Scientist: The target is NADH-quinone oxidoreductase from Bacteroidota, possibly just one domain of it: MNTDEILKNIKDAFVSDVIDILKKSETRVIISIKPSSLLQIAEYVFKKLEFRFIIATANHTKKGFEILYHFSKDEIGLIANLHVVLPVEKPEIESLSNMFSATNWIEREMHELYGIVFKNHPEPKKLISEGNWAEGVYPYRREFK

The starting design is a 63-residue minibinder: NEFEKEIIKLGKMMGFSKEEIKEIISAIKAADEDFEDGGKAREFFLKAFRRGAEERMKERENQ

The two are predicted to dock like this:
Amino acid sequence: MNTDEILKNIKDAFVSDVIDILKKSETRVIISIKPSSLLQIAEYVFKKLEFRFIIATANHTKKGFEILYHFSKDEIGLIANLHVVLPVEKPEIESLSNMFSATNWIEREMHELYGIVFKNHPEPKKLISEGNWAEGVYPYRREFK
Amino acid sequence: NEFEKEIIKLGKMMGFSKEEIKEIISAIKAADEDFEDGGKAREFFLKAFRRGAEERMKERENQ
């Protein structure tokens, strides 16, 4: 499948959960999705479309907490990002750590630095107790002094 | 390029291949360009990757 066929396949499979698709080039796409649909879409991309998980990145922007989940379809050199925007007031999302072990440490840092809550994380006590910061102090939030 | 040097160092400690490390660096640079307010993706990732490397080292010591 080429890039356009992959994008159509994902859009057709998740009509109500895909918010927007930005095709930056034939090798780079950003797929903005509802946060509540992350686990099922990531599973589809990984298992059905045979993408390989690379990494996740996060930032606190004026939209909220934005996360990019980077996947690679090595056969065609395509990098696909699943993009979510979490509300600052209740920044919760399903953990991907049961599917991708690499997200375990990434999600812990997102929690420590931004206060993002990862539901069903396989090591929930590590999310709570591992930061160098007091509870409720999130140094990478925009308001941090 | 201190960012890339640190990722290479930490990636080797975590057991990533040279090719995997190159893909990670590329992904972080792309994310840094793609966030609406511009990039703290490199700062976030470097801290997170350092945490991951520290945990990998602790696991080896406890085996």
């Amino acid at each position: 499948m080429n890039t356009d066929e992959i994008l159509k396949n994902i859009k057709d499979a998740f009509v109500s959960d895909v918010i927007d698709i930005l095709k930056k080039s034939e090798t780079r796409v950003i797929i903005s999705i509802k946060p509540s649909s992350l686990l099922q879409i990531a599973e589809y991309v990984f298992k059905k479309l045979e993408f390989r998980f690379i990494i996740a990145t996060a930032n606190h922007t004026k939209k909220g907490f934005e996360i990019l989940y980077h996947f690679s379809k090595d056969e065609i050199g395509l990098i696909a990002n699943l993009h979510v925007v979490l509300p600052v007031e209740k920044p919760e999302i399903e953990s991907l750590s049961n599917m991708f072990s690499a997200t375990n440490w990434i999600e812990r840092e997102m929690h420590e630095l931004y206060g993002i809550v990862f539901k069903n994380h396989p090591e929930p006590k590590k999310l709570i107790s591992e930061g160098n910061w007091a509870e409720g102090v999130y140094p990478y939030r925009r308001e941090f002094k | 390029n201190e960012f890339e040097k640190e990722i290479i160092k930490l990636g080797k400690m975590m057991g990533f291949s040279k090719e995997e490390i190159k893909e990670i660096i590329s992904a972080i640079k792309a994310a840094d360009e793609d966030f609406e307010d511009g990039g703290k993706a490199r700062e976030f990732f470097l801290k997170a990757f350092r945490r991951g490397a520290e945990e990998r080292m602790k696991e080896r010591e406890n085996q």

Where do they meet?

Colleague: The binder's helix 2 lies against target strands carrying R28, T57 and H70. Its helix 3 meets a helical stretch from target W105 to Y114, with salt bridges around the hydrophobic contacts. Every structure and binding effect we discuss is computed, not measured.

Scientist: Call the best design so far the template. The first candidate is F45M, in helix 3, where phenylalanine rests on target I55 and W105. Would it be preferred over the template?

Colleague: Yes, it is predicted to bind far better, and it becomes the template. Methionine keeps target I55, leaves W105 and reaches T57 and I106. A flexible hydrophobic chain probably fits between strand and helix better than a rigid ring.

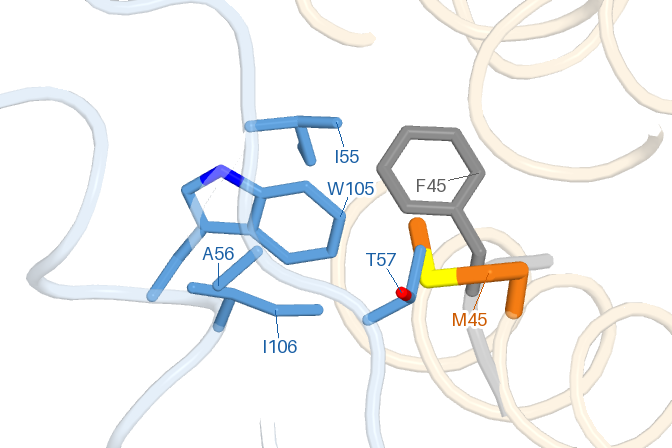
Binder F45M near target I55, T57, W105 and I106, with the old side chain gray, the new one orange and target residues blue. These views use one predicted model apiece and draw its polar contacts as dashes; a bond that most other predictions lack is treated as absent in the text.

Scientist: Binder E23, in helix 2, pairs with target R52 near D74. In helix 3, E43 grazes target Y140, and F44 nestles among target A58, I106, E109, M110, L113, Y114 and Y140. Should E23P/E43D/F44L go into affinity maturation?

Colleague: No; it seems to undermine predicted binding. Proline trades the salt bridge for contact with target I54, aspartate still grazes Y140, and leucine retains only L113 and Y114. An underfilled pocket or a proline-strained helix could be responsible, but the effects aren't separated.

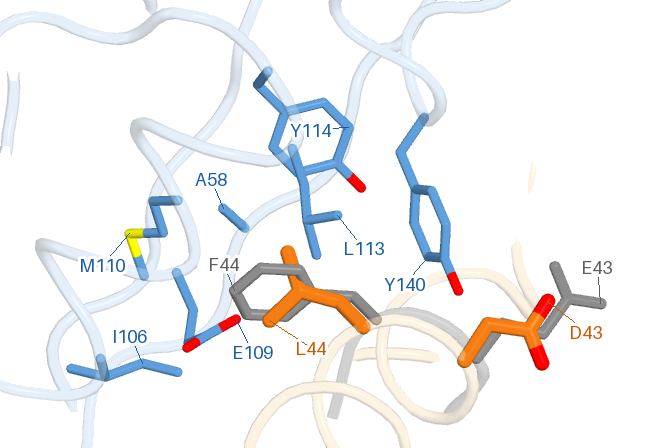
Binder F44L and E43D with target I106, M110, L113, Y114 and Y140.

Scientist: Binder F16, in a loop, leans on target W105. Would F16Y strengthen the grip?

Colleague: No, modelled binding stays roughly where it was, so the template keeps phenylalanine. Tyrosine holds the contact and adds a hydrogen bond to target W105, which may only repay the cost of taking its hydroxyl out of water.

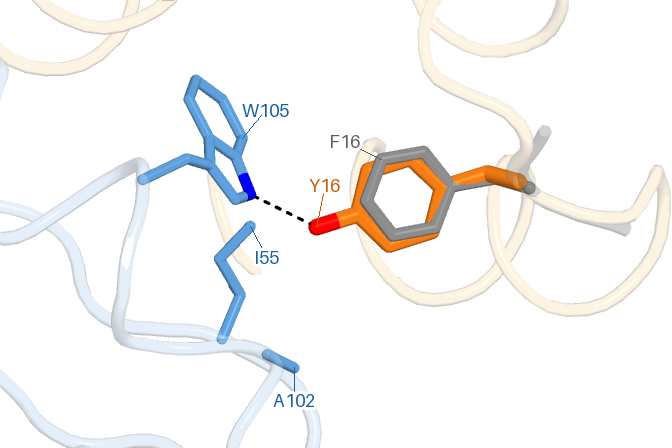
Binder F16Y beside target I55, A102 and W105.

Scientist: What's the verdict on E23D? The binder's glutamate forms that salt bridge with target R52, but sits near the like-charged D74.

Colleague: Indifferent: no real change is predicted, and E23 stays. Aspartate keeps the bridge and is no longer close to target D74, which suggests that the repulsion costs little.

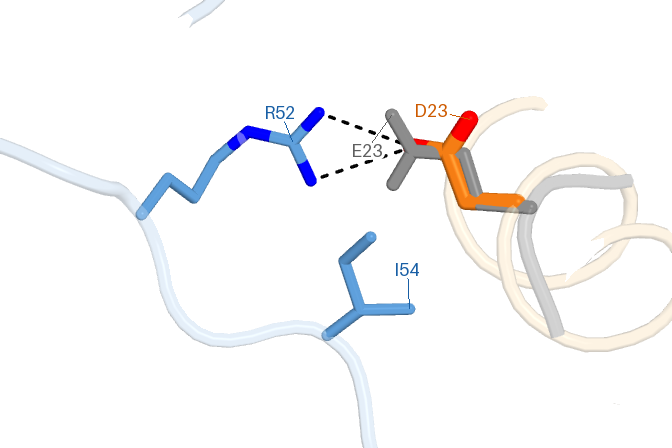
Binder E23D beside target R52 and I54.

Scientist: Binder F44 occupies the pocket lined by target I106, M110, L113 and Y114. Would F44N be preferred?

Colleague: No, the template is expected to bind better. Asparagine hydrogen-bonds to target N59 and Y114 and touches Y140, but most of the ring's packing disappears. Binder K47 also loses target L113, and binder A48 loses target W105. Polar bonds apparently don't replace the hydrophobic filling.

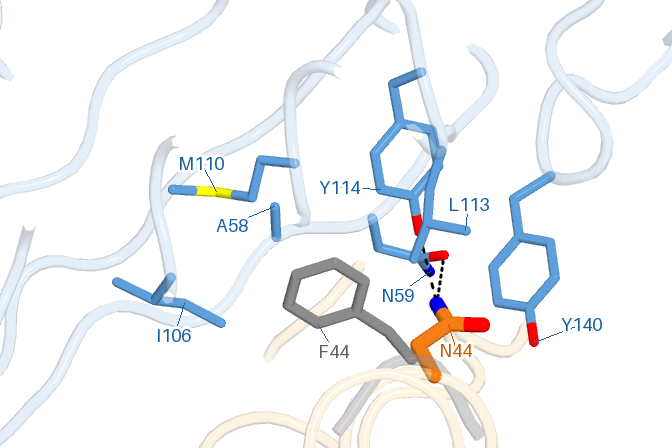
Binder F44N among target N59, I106, M110, Y114 and Y140.

Scientist: Binder A41, in helix 3, only brushes target A58. Should A41E be carried forward?

Colleague: No; the prediction is weaker binding. Glutamate gains a hydrogen bond to target T57, but binder M45 loses its contact there. Binder F44 also loses target E109, and binder D37 its salt bridge to target R142. The longer, charged chain probably disturbs its neighbours.

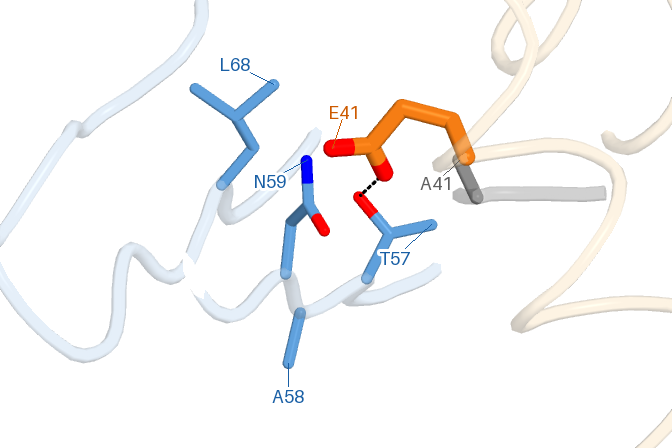
Binder A41E near target T57, A58, N59 and L68.

Scientist: In helix 2, binder A27 sits against target H70. Would A27D tighten the hold?

Colleague: No, it greatly weakens the predicted grip. This candidate can't be placed reliably on the target, so its contacts are unknown. Plausibly, a spot that suits a methyl group has too little room or water for a carboxylate.

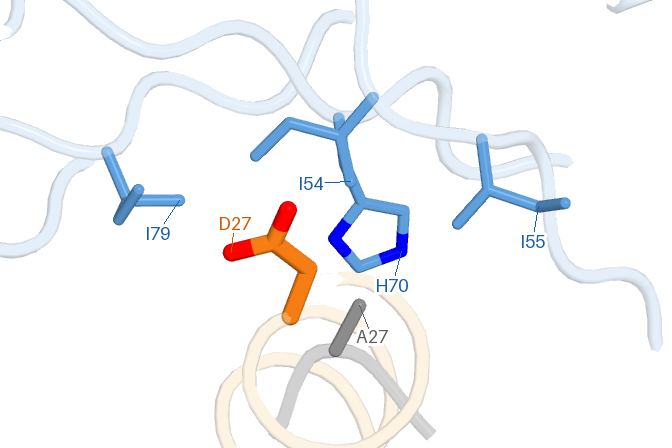
Binder A27D, laid onto the earlier design's pose, near target I54, I55, H70 and I79.

Scientist: What's the verdict on F44Y, which adds a hydroxyl to the binder ring lying against target A58, I106, M110 and their neighbours?

Colleague: Unfavorable: weaker computed binding. Tyrosine keeps most of the packing and hydrogen-bonds to the backbone of target I106 and M110. However, it loses A58, and binder R51 loses its salt bridge to target E112. Accommodating the hydroxyl may cost more than those bonds return.

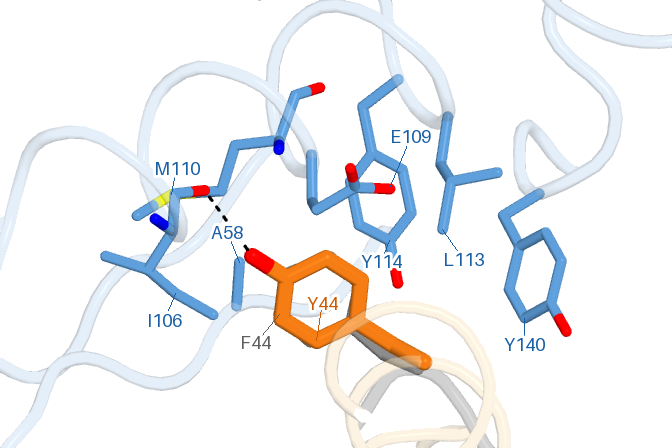
Binder F44Y among target A58, I106, M110, L113 and Y114.

Scientist: Would A27S, replacing the binder alanine against target H70, engage the target better than the template?

Colleague: No, the template binds better in the prediction. Serine still touches target H70, so the contacts don't explain the drop. Together with the aspartate result, it suggests that this position dislikes added polarity or size.

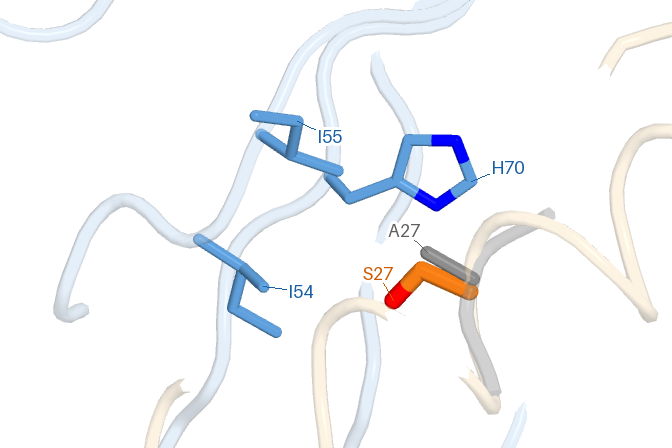
Binder A27S beside target I54, I55 and H70.

Scientist: Binder M13, in helix 1, has no steady target contact. Binder E43 skims target Y140, and binder A48 lies on target W105 and E109. Does M13I/E43K/A48I belong in affinity maturation?

Colleague: No; it is expected to undermine binding. Position 13 still makes no steady contact, lysine settles on target Y140, and binder I48 adds target I106 while binder M45 loses it. Despite gains elsewhere, such as binder F49 on target I55, isoleucine may be crowding out methionine. No single substitution can be blamed, though.

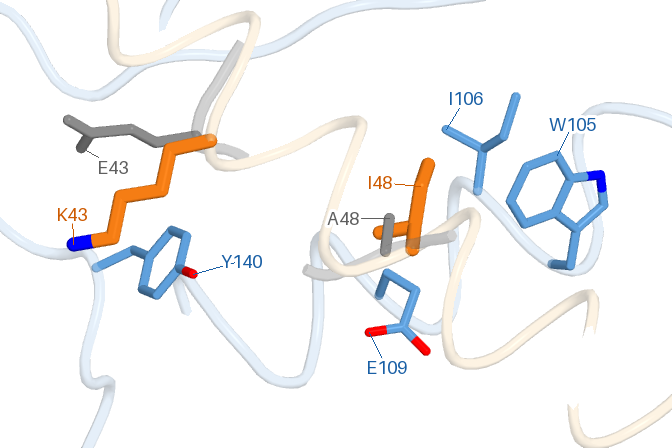
Binder A48I and E43K with target W105, I106, E109 and Y140.

Scientist: Would A48G, removing the binder methyl that meets target W105 and E109, strengthen the grip?

Colleague: No, the modelled grip is far weaker. Glycine hardly reaches either residue. Binder M45 shifts from target I106 to W105, binder F16 loses target W105, and binder R51 stops packing against target E109. Alanine probably acts as a snug spacer, and glycine may also destabilize the helix.

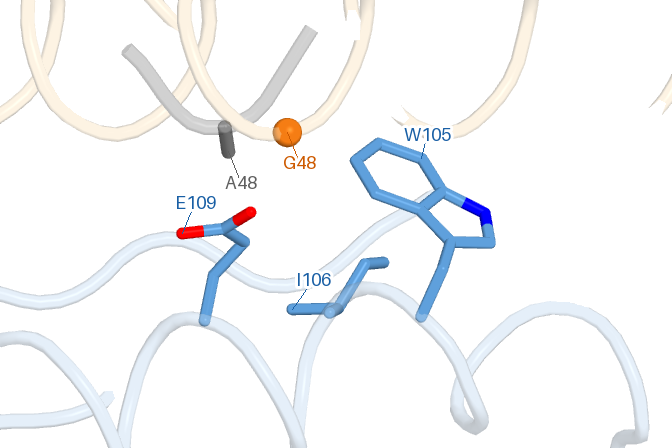
Binder A48G beside target W105, I106 and E109.

Scientist: Binder A30, in helix 2, just reaches target R28. The binder's loop residue F35 lies on target N59, E66 and L68, and its K47, in helix 3, on target L113. What's the verdict on A30D/F35L/K47V?

Colleague: Favorable: stronger predicted binding, making this the new template. Aspartate lies against target R28 and forms a salt bridge with it, and binder E33 now pairs with that arginine too. Leucine and valine keep their predecessors' partners, while binder R51 loses its bridge to target E112. The acidic cluster is a plausible cause, but no candidate isolates it.

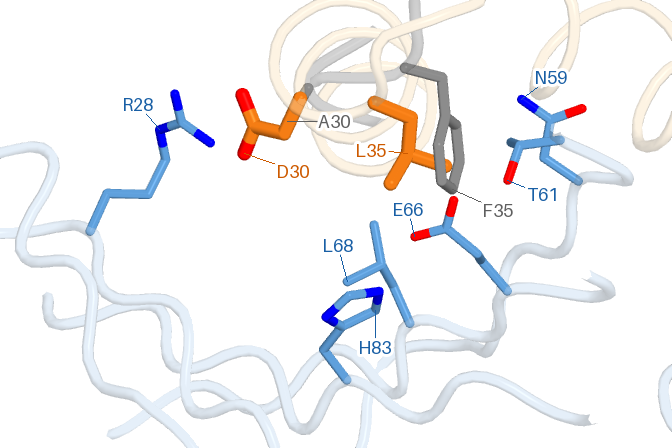
Binder F35L and A30D with target R28, N59, E66 and L68.

Scientist: In the binder's helix 2, I28 grazes target T57 and E33 pairs with target R28, while binder V47 touches target L113. Would I28L/E33V/V47K be preferred?

Colleague: No, the template is predicted to bind far better. Leucine still only grazes target T57, valine loses the salt bridge, and lysine scarcely reaches E109 and L113. Binder F44 loses target A58, and binder M45 loses target T57. Lost charge pairing and looser packing may both contribute, in unknown shares.

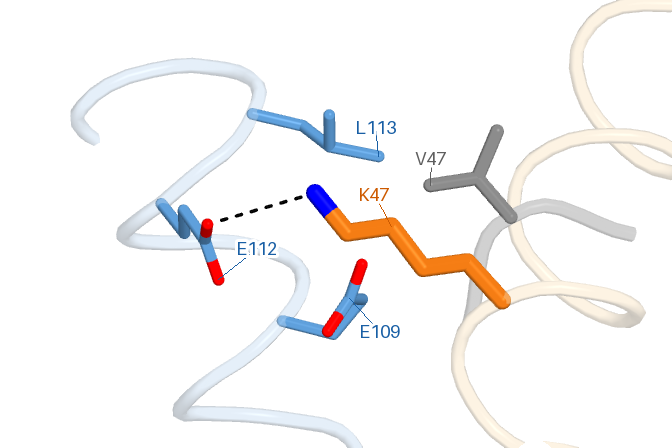
Binder V47K near target E109, E112 and L113.

Scientist: Binder D34, in helix 2, bridges to target K24 and R28 and touches I30. Binder M45 contacts target I55, T57 and I106, and binder V47 meets target L113. Should D34E/M45Y/V47W go forward?

Colleague: No; it seems to undermine computed binding severely. Glutamate keeps target I30 but loses the salt bridges, and binder E33 switches from target R28 to K24. Tyrosine hydrogen-bonds to target T57 and the A56 backbone but loses I106. Tryptophan spreads over target E109, E112, L113, W133 and Y140. A ring at binder position 45 may fit poorly, as F45M suggests, though the other substitutions could matter as much.

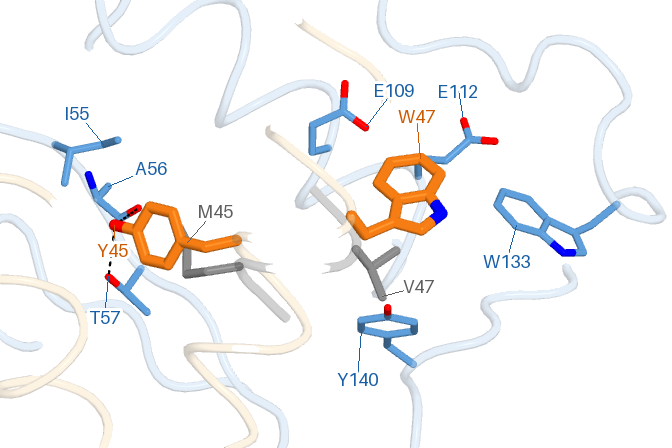
Binder M45Y and V47W with target I55, A56, T57, E109, W133 and Y140.

Scientist: Binder G11, in helix 1, makes no lasting contact, E23 pairs with target R52, and F44 fills the pocket around target M110. Would G11A/E23Q/F44V improve the hold?

Colleague: No, it weakens the expected grip. Alanine makes no lasting contact either, while glutamine hydrogen-bonds to target R52 and S72 and touches I54. Binder R51 regains target E112, but valine keeps only target Y114. An emptied pocket would fit the other results at position 44, although it isn't isolated here.

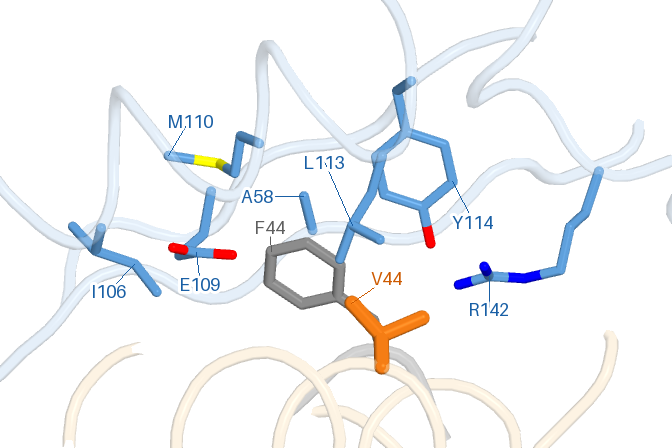
Binder F44V among target A58, I106, M110, L113 and Y114.

Scientist: Binder A27 still rests on target H70. What's the verdict on A27S in the present template?

Colleague: Unfavorable: predicted binding is weaker again. Serine keeps target H70, and binder E23 gains target I54, so the contacts offer no explanation. Seeing the penalty in both templates suggests a local cause, perhaps a partly buried hydroxyl.

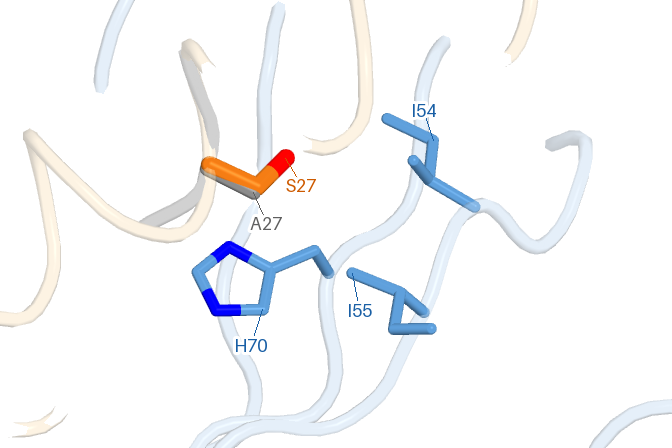
Binder A27S near target I54, I55 and H70.

Scientist: Along the binder's helix 3, F44 sits in its pocket, R51 lies against target E109 in a salt bridge, and E55 pairs with target R108. Would F44Y/R51M/E55D be preferred?

Colleague: No, the template is modelled to bind better. Tyrosine hydrogen-bonds to the target's M110 backbone but loses E109. Methionine touches target E109, E112 and L113 without a salt bridge, and aspartate keeps R108 but approaches the like-charged E109. F44Y alone is unfavorable in the earlier template, so it probably contributes, and poorer charge pairing may too.

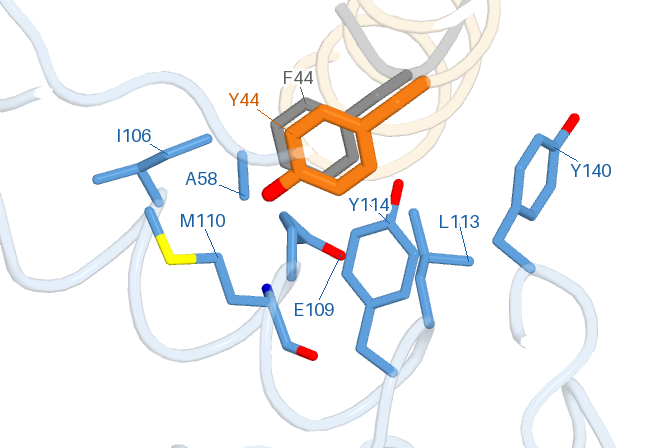
Binder F44Y with target A58, I106, E109, M110 and Y114.

Scientist: Which design comes out best overall?

Colleague: The one carrying A30D/F35L/F45M/K47V. It is predicted to bind far better than the start, with a confidently modelled interface: NEFEKEIIKLGKMMGFSKEEIKEIISAIKDADEDLEDGGKAREFMLVAFRRGAEERMKERENQ

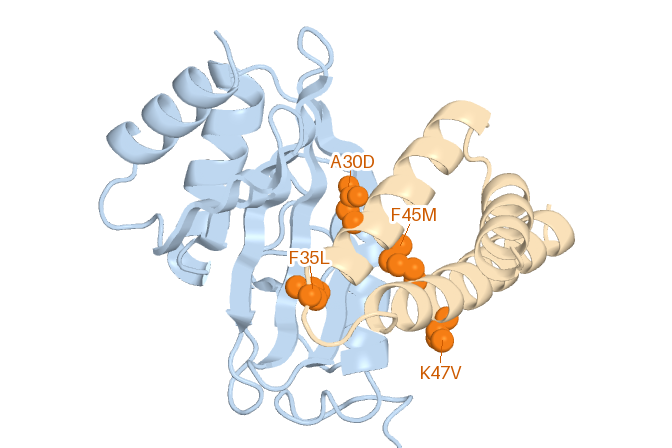
The whole final complex, with the target pale blue, the binder pale orange and side chains that differ from the start as orange spheres.

Scientist: So what does this target want from a binder?

Colleague: The predictions favor closely fitted hydrophobic side chains on binder helix 3. That means phenylalanine at 44 for the pocket around target I106, M110, L113 and Y114, flexible methionine at 45 against target I55, T57 and I106, and alanine at 48 against target W105 and E109. On helix 2, they favor alanine at 27, facing target H70.

Around that core, the favored design sets binder D30, E33 and D34 against target R28, with binder L35 and V47 supplying aliphatic packing, though the evidence for these comes from combined substitutions. It also keeps binder E23, R51 and E55 paired with target R52, E109 and R108, respectively.

The predictions argue against polar side chains at binder position 27, glutamate at 41, smaller or more polar residues at 44, rings at 45, and glycine or possibly added bulk at 48. They favor preserving the fit of the core over adding hydrogen bonds that disturb it.